# Editing an antibody Fv against 7,8-dihydroneopterin aldolase

The target, 7,8-dihydroneopterin aldolase (residues written without a prefix): MIFGRNLILMERVIFLDSIILKSIKLHGYHGVLPIERENGQTFKIDVELFLDLKKAGESDNLEDTVDYSKVYDIVKRINETNKFRLIERFAHVISQEIMSTYKEVQEVIVSIRKPQAPVKGKFKWMGVKIKRSRNEA

The starting Fv (heavy chain H:, light chain L:, each numbered sequentially): VH: QVQLVQSGAEVKKPGASVKVSCKAFGYTFTDFVIHWVRQAPGQGLEWVGWIAPYSGTTRYAQKFQGRVTMTRDTSISTAYMELSRLRSDDTAVYYCARSHPESVFGGLAYWGQGTMVTVSS VL: DIQMTQSPSSVSASVGDRVTIACQASQSIINKLNWYQQRPGKAPQLLIYKASNLQSGVPSRFSGSGSGTDFTLTINSLQPEDFATYYCQQGGDDTSTFGGGTKLEIK

Here is the predicted structure of the unmutated complex.
């Protein structure tokens, strides 16, 4: 395995530009525990969209990019209109809706965190991070 | 089998209020948004608003802001739409409808049978 | 609210014909467009969601296309049960709007 060949494969992934929405803060009712489903909790959501941003950078035209306020609206709508049992499903639905809405997006990374108080020293918070690519099997 | 069953027809005078109910069967009520859509006799469909049963969050068409209130009672799997200060042009069939699990943006997969509301002097 | 312009308002056609119905949004709704069929005296039924996805149980002769502001419902090889009124509906913002409807009548 030649060192240069591995770098070429990684270069295809590394060179995509991205749009980042970090720490979207939403109250939702996702979870399996009754208290989570009845009272809800704050979720922190990160979304990173990977696409070529060169045209938008050259044109200064909103039509040549993905409007991140619309991406925020997608995340907010999914949070408001669903009560998922698993945050893995919540992240998956966000990723699927973004990918089906914006054909120019090649890959999306969605992270969801439950920044709740420590529970008897087990951990400070928990979350999921998923990645979905348009050509991934 | 998913089913939405609405309350019966209502006759109201101008200036009154009406409250239509929509009881859900065959699925977990809190998992899906309920929309309300009306249709005046011989006319097209008009969206009124939606409610998310698990949170109580609502959104209304601008035309109905200040006159419509959507609520729910999750213990009996029932959504409600109340329209106040009724006018004769509020005469319509009022439908409740449930969202599609893959169309979070308003795809209405299941519909109630409709409730006729007649507003007359 | 986003306005939806649906055309034509009515169309006469024969069994076996191909029919297209157009819907135009006042601003981009990307792919957030749904299509419904309504028979007289009945509640509407979902045909297509997210512009092109066929609802379960809907015959494959129905198809949807378009994105942005311009959308089309196509019915290939009309059947007797297809004579009804068709509506588009946008979900591209916090609210929703229906088109004015297209009545499909037997020629």

All structures and binding effects described here were computed, and none was measured experimentally.

## Candidate 1

Adding L:Lys32Ser/L:Asp94Glu to the starting design, the first parent, was predicted to make binding far weaker. L:Lys32, in CDR-L1, had formed a salt bridge with the target's Glu97 and a hydrogen bond with Thr101, whereas L:Asp94, in CDR-L3, only grazed Arg77. The candidate could not be placed reliably on the target, perhaps because serine lacks both the reach and the charge of lysine.

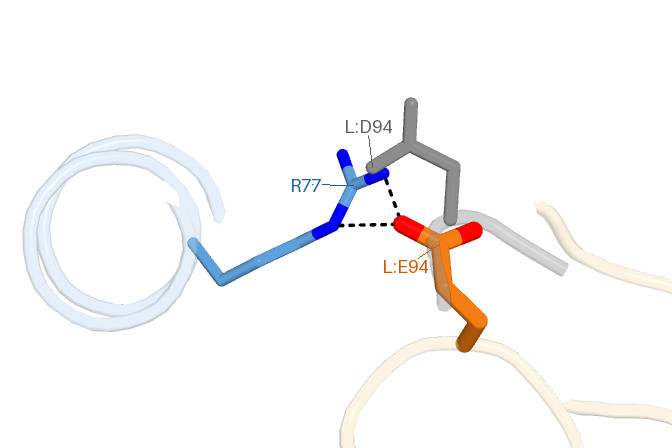
L:Asp94Glu beside Arg77, with the old side chain in gray, the new one in orange and the target in blue. The close-ups each come from a single predicted structure, whose polar contacts are dashed; a bond that most other predictions lack is treated as absent in the text.

## Candidate 2

The binder with H:Thr30Val/H:Val33Trp/L:Asn31Ser fell far short of the parent in predicted binding. In CDR-H1, H:Thr30 had brushed Lys83 and H:Val33 had rested against Thr81, while L:Asn31 had hydrogen-bonded to the Ser100 backbone. No convincing complex emerged. Tryptophan may have crowded a space suited to valine, though shortening L:Asn31 could also have mattered.

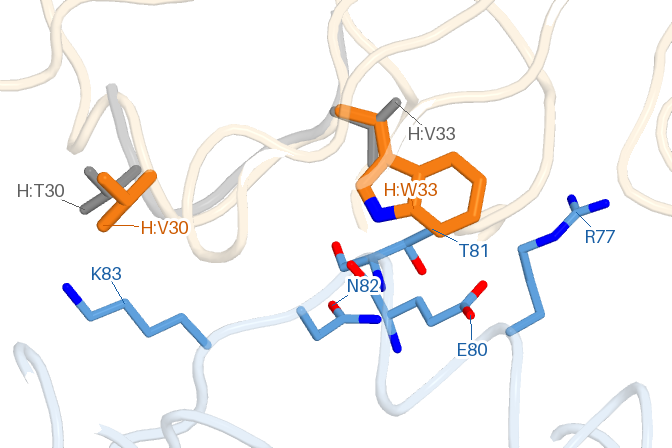
H:Val33Trp and H:Thr30Val laid onto the parent's pose, near target Thr81 and Lys83.

## Candidate 3

The affinity of the H:Tyr54Phe/H:Ser99Arg variant was estimated to be higher than the parent's, and it became the new parent. In CDR-H2, H:Tyr54 had hydrogen-bonded to the backbone of Glu80, Thr81 and Asn82. Phenylalanine gave up those bonds but kept the packing against Glu80, Asn82 and Lys83, extending it to Tyr29 and Thr81. In CDR-H3, H:Ser99 had lacked a lasting contact, whereas the longer arginine reached Asn82 with a hydrogen bond. Either change could have supplied the gain.

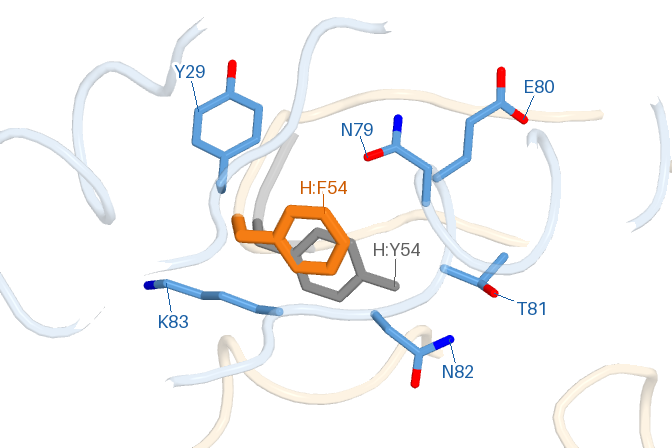
H:Tyr54Phe with target Tyr29 and the stretch from Asn79 to Lys83.

## Candidate 4

With H:Trp50Ala/H:Phe54Asn, the complex was expected to form far less readily. H:Trp50 had leaned on Thr81, which the H:Phe54 ring also covered. Both CDR-H2 aromatics gave way to much smaller side chains, and the loss of their broad packing surfaces plausibly explained why no dependable binding arrangement was found.

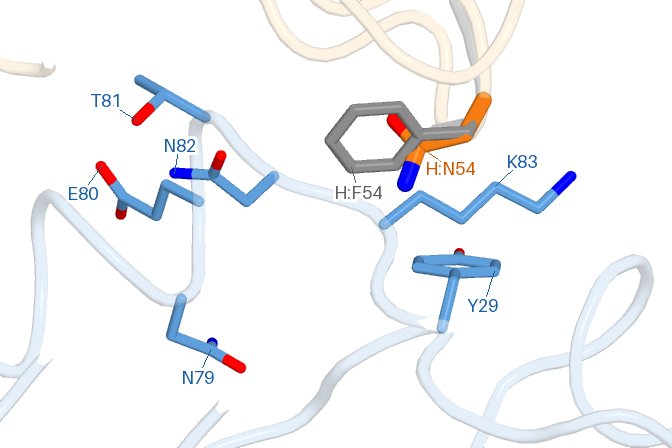
H:Phe54Asn laid onto the parent's pose, with target Tyr29 and Asn79 through Lys83.

## Candidate 5

Relative to the parent, H:Phe54Gln/H:Arg99Tyr weakened the modelled association. H:Gln54 still met Tyr29 and hydrogen-bonded to Lys83, but lost the ring's packing along Glu80 to Lys83. H:Tyr99 exchanged the Asn82 bond for packing against Thr81 and a bond to its backbone. Elsewhere, H:Trp50 left Thr81, H:Ser103 bonded to Glu97 and L:Ile30 reached Lys70. The new contacts apparently did not repay those lost.

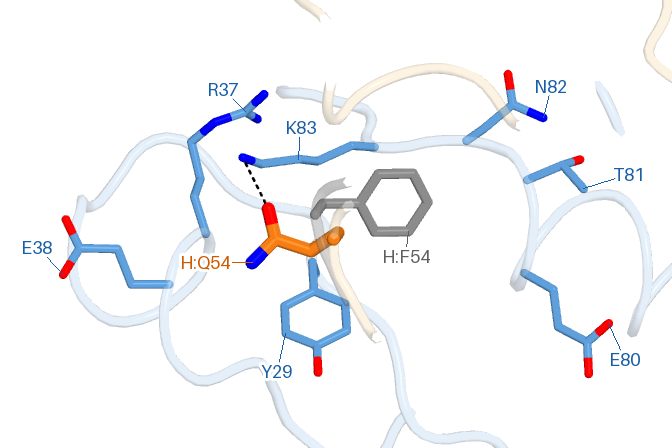
H:Phe54Gln among target residues including Tyr29, Glu80 and Lys83.

## Candidate 6

The H:Asp31Tyr/H:Arg59Phe/H:Phe105Val edits severely compromised predicted affinity. H:Asp31 had made a salt bridge with Arg37, and H:Arg59 with Glu80, despite lying near the like-charged Lys76. H:Phe105, in CDR-H3, had lain against the helical residues Ile74, Arg77 and Glu97. The candidate had no trustworthy pose, and because charge pairs and a large ring were removed together, their costs could not be separated.

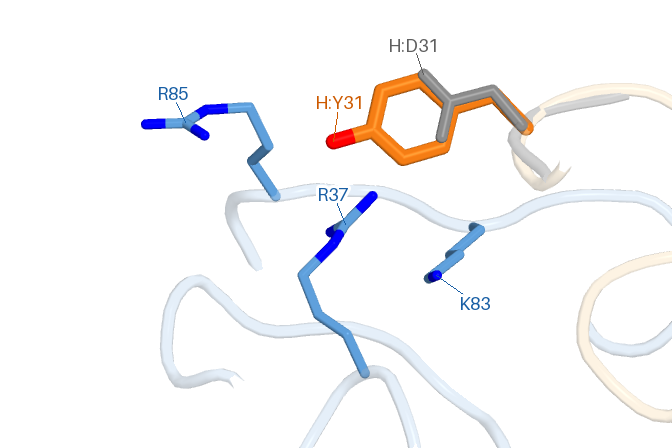
H:Asp31Tyr laid onto the parent's pose, near target Arg37, Lys83 and Arg85.

## Candidate 7

Introducing H:Phe54Val/H:Phe105Val was expected to make binding much weaker. H:Val54 retained only Tyr29, and H:Val105 held no stable contact. The binder shifted: H:Asp31 gained a salt bridge with Lys83, H:Val104 traded Ile78 for Val93, and L:Ile30 moved from Thr101 and Tyr102 to Ser100. Hydrophobicity alone seemed insufficient, probably because a short, branched valine cannot span the surface that a ring covers.

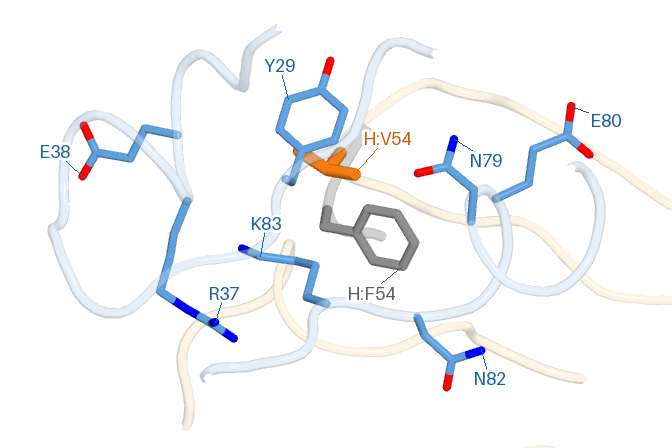
H:Phe54Val with target residues including Tyr29, Asn82 and Lys83.

## Candidate 8

The binder with L:Lys32Phe/L:Gly91Tyr was predicted to outbind the parent, and both edits were carried forward. L:Phe32 surrendered the Glu97 salt bridge and Thr101 hydrogen bond, settling against Ile74 and Thr101 instead. In CDR-L3, where glycine had scarcely met Arg77, L:Tyr91 made a backbone hydrogen bond to it. H:Val104 also gained contact with Val93, H:Phe105 with Ile78, and L:Lys50 with the Glu97 backbone. The charge of L:Lys32 thus appeared dispensable when a ring supplied packing in its place.

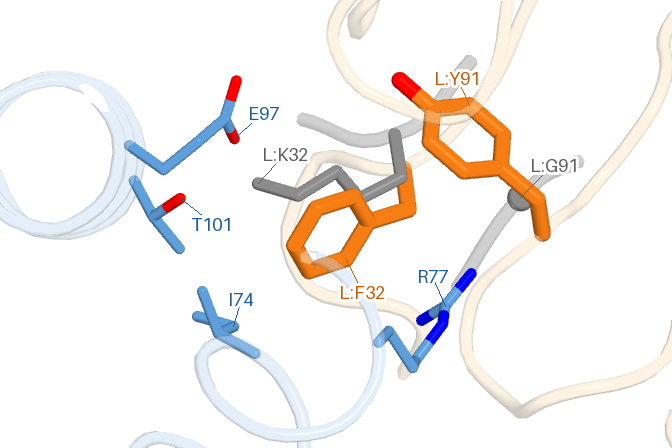
L:Lys32Phe and L:Gly91Tyr with target Ile74, Arg77, Glu97 and Thr101.

## Candidate 9

The estimated affinity of the H:Arg99Glu/L:Phe32Asp variant was far below that of the new parent. The edits removed the arginine that bonded to Asn82 and the ring that covered Ile74 and Thr101, and the binder's placement became uncertain. L:Asp32 would probably have been a poor neighbour for both nonpolar Ile74 and acidic Glu97.

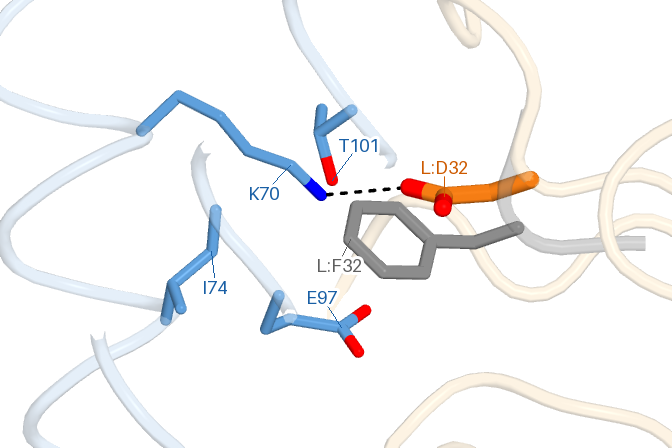
L:Phe32Asp with target Lys70, Ile74, Glu97 and Thr101.

## Candidate 10

After H:Phe54Asp/H:Arg99Lys/L:Phe32Glu, the complex was computed to form much less readily, with no credible bound geometry. Lysine preserved the charge of H:Arg99, so suspicion fell more naturally on the rings that became acids. Carboxylates are costly to bury, and these might also have been repelled, H:Asp54 by Glu80 and L:Glu32 by Glu97.

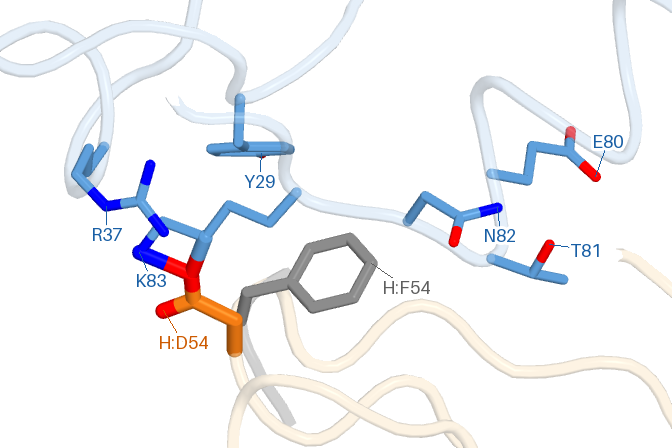
H:Phe54Asp with target Tyr29, Arg37 and Glu80 through Lys83.

## Candidate 11

Compared with the parent, H:Val104Pro/L:Phe32Tyr/L:Gly92Phe strengthened the predicted association, and this candidate took over as parent. L:Tyr32 packed against Lys70 and Thr101 rather than Ile74 and Thr101, and added hydrogen bonds to Glu97 and Thr101, combining a ring with polar contacts. L:Gly92 had only skimmed Arg77, but L:Phe92 lay against Lys70 and made backbone hydrogen bonds to Lys70 and Arg77.

H:Pro104 kept Val93 while losing valine's packing with Ile78 and Glu97 and its backbone bond to Asn82. The contacts therefore pointed to the light chain as the source of the gain, although no edit was tested alone.

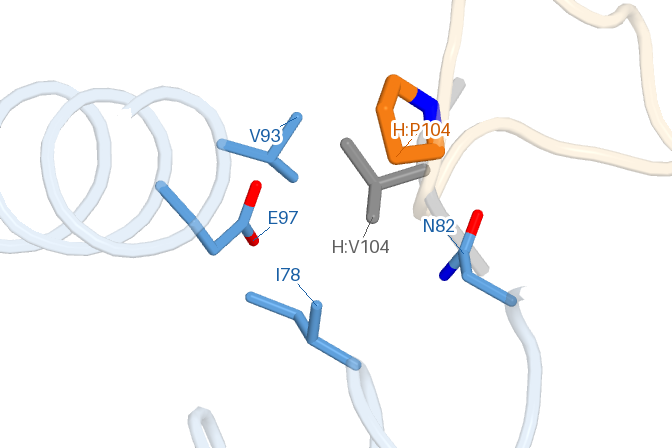
H:Val104Pro with target Ile78, Asn82, Val93 and Glu97.

## Candidate 12

The H:Asp31Ser/L:Asp93Leu edits sharply reduced computed affinity. H:Ser31 could not sustain the Arg37 salt bridge and made only glancing contacts. L:Leu93 rested on Asp73 but lacked the aspartate's backbone hydrogen bond to Arg77. L:Tyr32 also lost its packing with Lys70, L:Phe92 its backbone bond to Lys70, and L:Lys50 its bond to the Glu97 backbone. Both aspartates had faced arginines, suggesting that their charge helped position the loops.

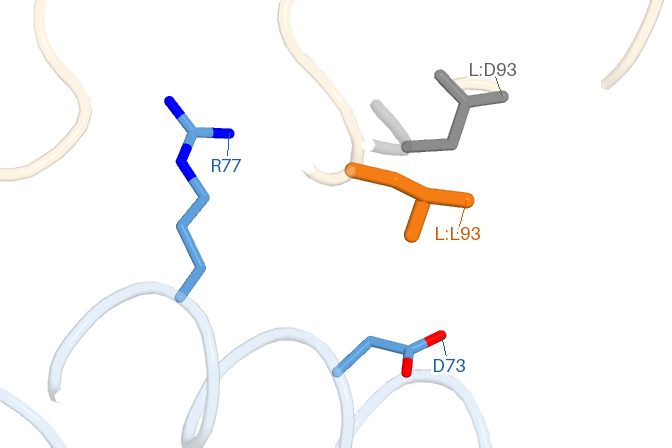
L:Asp93Leu with target Asp73 and Arg77.

## Candidate 13

Adding H:Val33Ala/H:Pro101Arg/H:Pro104Val was predicted to leave binding about the same, so the parent was retained. H:Ala33 kept only a trace of the Thr81 contact, and H:Arg101 just reached Arg89, where proline had had no steady partner. H:Val104 held Val93 and regained Glu97, while L:Lys50 lost its bond to the Glu97 backbone. Either these edits mattered little or their effects cancelled.

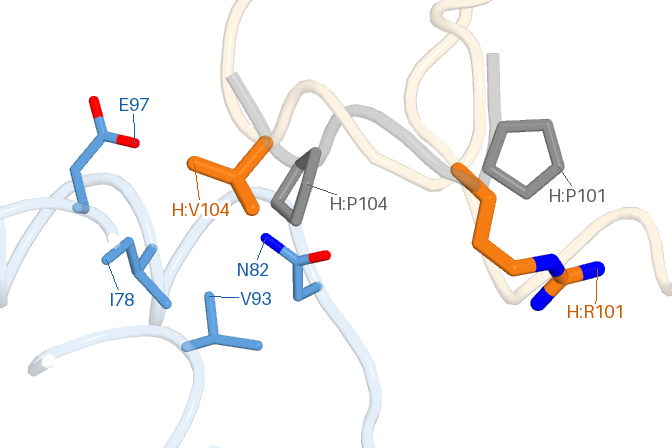
H:Pro104Val and H:Pro101Arg with target Ile78, Asn82, Val93 and Glu97.

## Candidate 14

The binder with L:Ile30Pro/L:Tyr91Leu/L:Asp94Glu was predicted to underperform the parent by a wide margin. L:Pro30 kept Thr101 but lost Tyr102, L:Leu91 preserved the backbone bond to Arg77, and L:Glu94 lost the faint contacts with Lys76 and Arg77. L:Tyr32 also parted from Lys70, and L:Lys50 lost hydrogen bonds to Thr101 and the Glu97 backbone. Proline may have distorted CDR-L1, but L:Asp94Glu, also present in candidate 1, could not be cleared.

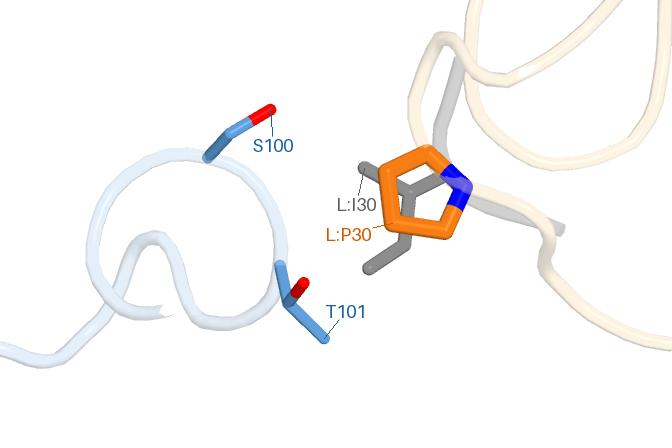
L:Ile30Pro near target Ser100 and Thr101, with the parent laid onto the candidate's pose.

## What the target wants from a binder

Candidate 11 was the best design overall, with a confidently modelled interface and far better predicted binding than the start. It carried H:Tyr54Phe/H:Ser99Arg/H:Val104Pro/L:Lys32Tyr/L:Gly91Tyr/L:Gly92Phe.

Its sequence: VH: QVQLVQSGAEVKKPGASVKVSCKAFGYTFTDFVIHWVRQAPGQGLEWVGWIAPFSGTTRYAQKFQGRVTMTRDTSISTAYMELSRLRSDDTAVYYCARRHPESPFGGLAYWGQGTMVTVSS VL: DIQMTQSPSSVSASVGDRVTIACQASQSIINYLNWYQQRPGKAPQLLIYKASNLQSGVPSRFSGSGSGTDFTLTINSLQPEDFATYYCQQYFDDTSTFGGGTKLEIK

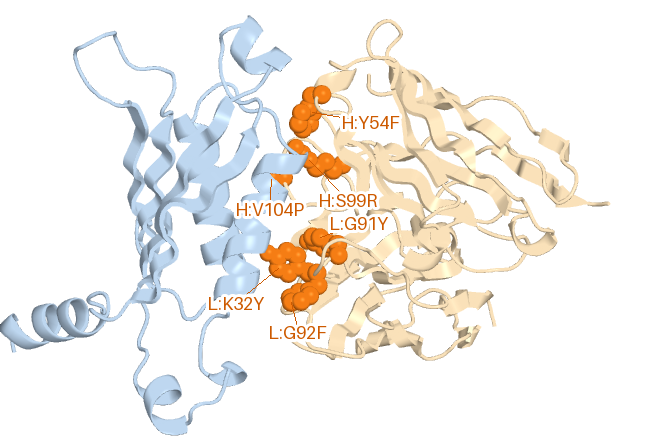
The whole final complex, with the target in pale blue, the binder in pale orange and the side chains that differ from the start as orange spheres.

Because edits always came in groups, preferences at single positions remained inferences. Above all, the predictions favored aromatic rings: H:Phe54 against Tyr29 and Glu80 to Lys83, H:Trp50 on Thr81, and H:Phe105 across Ile74, Arg77, Ile78 and Glu97. In the light chain they favored L:Tyr32, able both to pack and to hydrogen-bond near Glu97 and Thr101, along with L:Tyr91 and L:Phe92, whose backbones engaged Arg77.

Around these rings, the favored designs kept complementary polar partners: H:Asp31 for Arg37, H:Arg59 for Glu80, H:Arg99 for Asn82, L:Lys50 for Glu97 and L:Asp93 beside Arg77. L:Ile30 and L:Asn31 held the stretch from Ser100 to Tyr102. Heavy-chain positions 101 and 104 appeared more permissive, as did 33 provided it stayed small.

The predictions argued against shrinking the interface rings, placing acids at H:54, H:99 or L:32, and removing a salt bridge without supplying another contact in its place.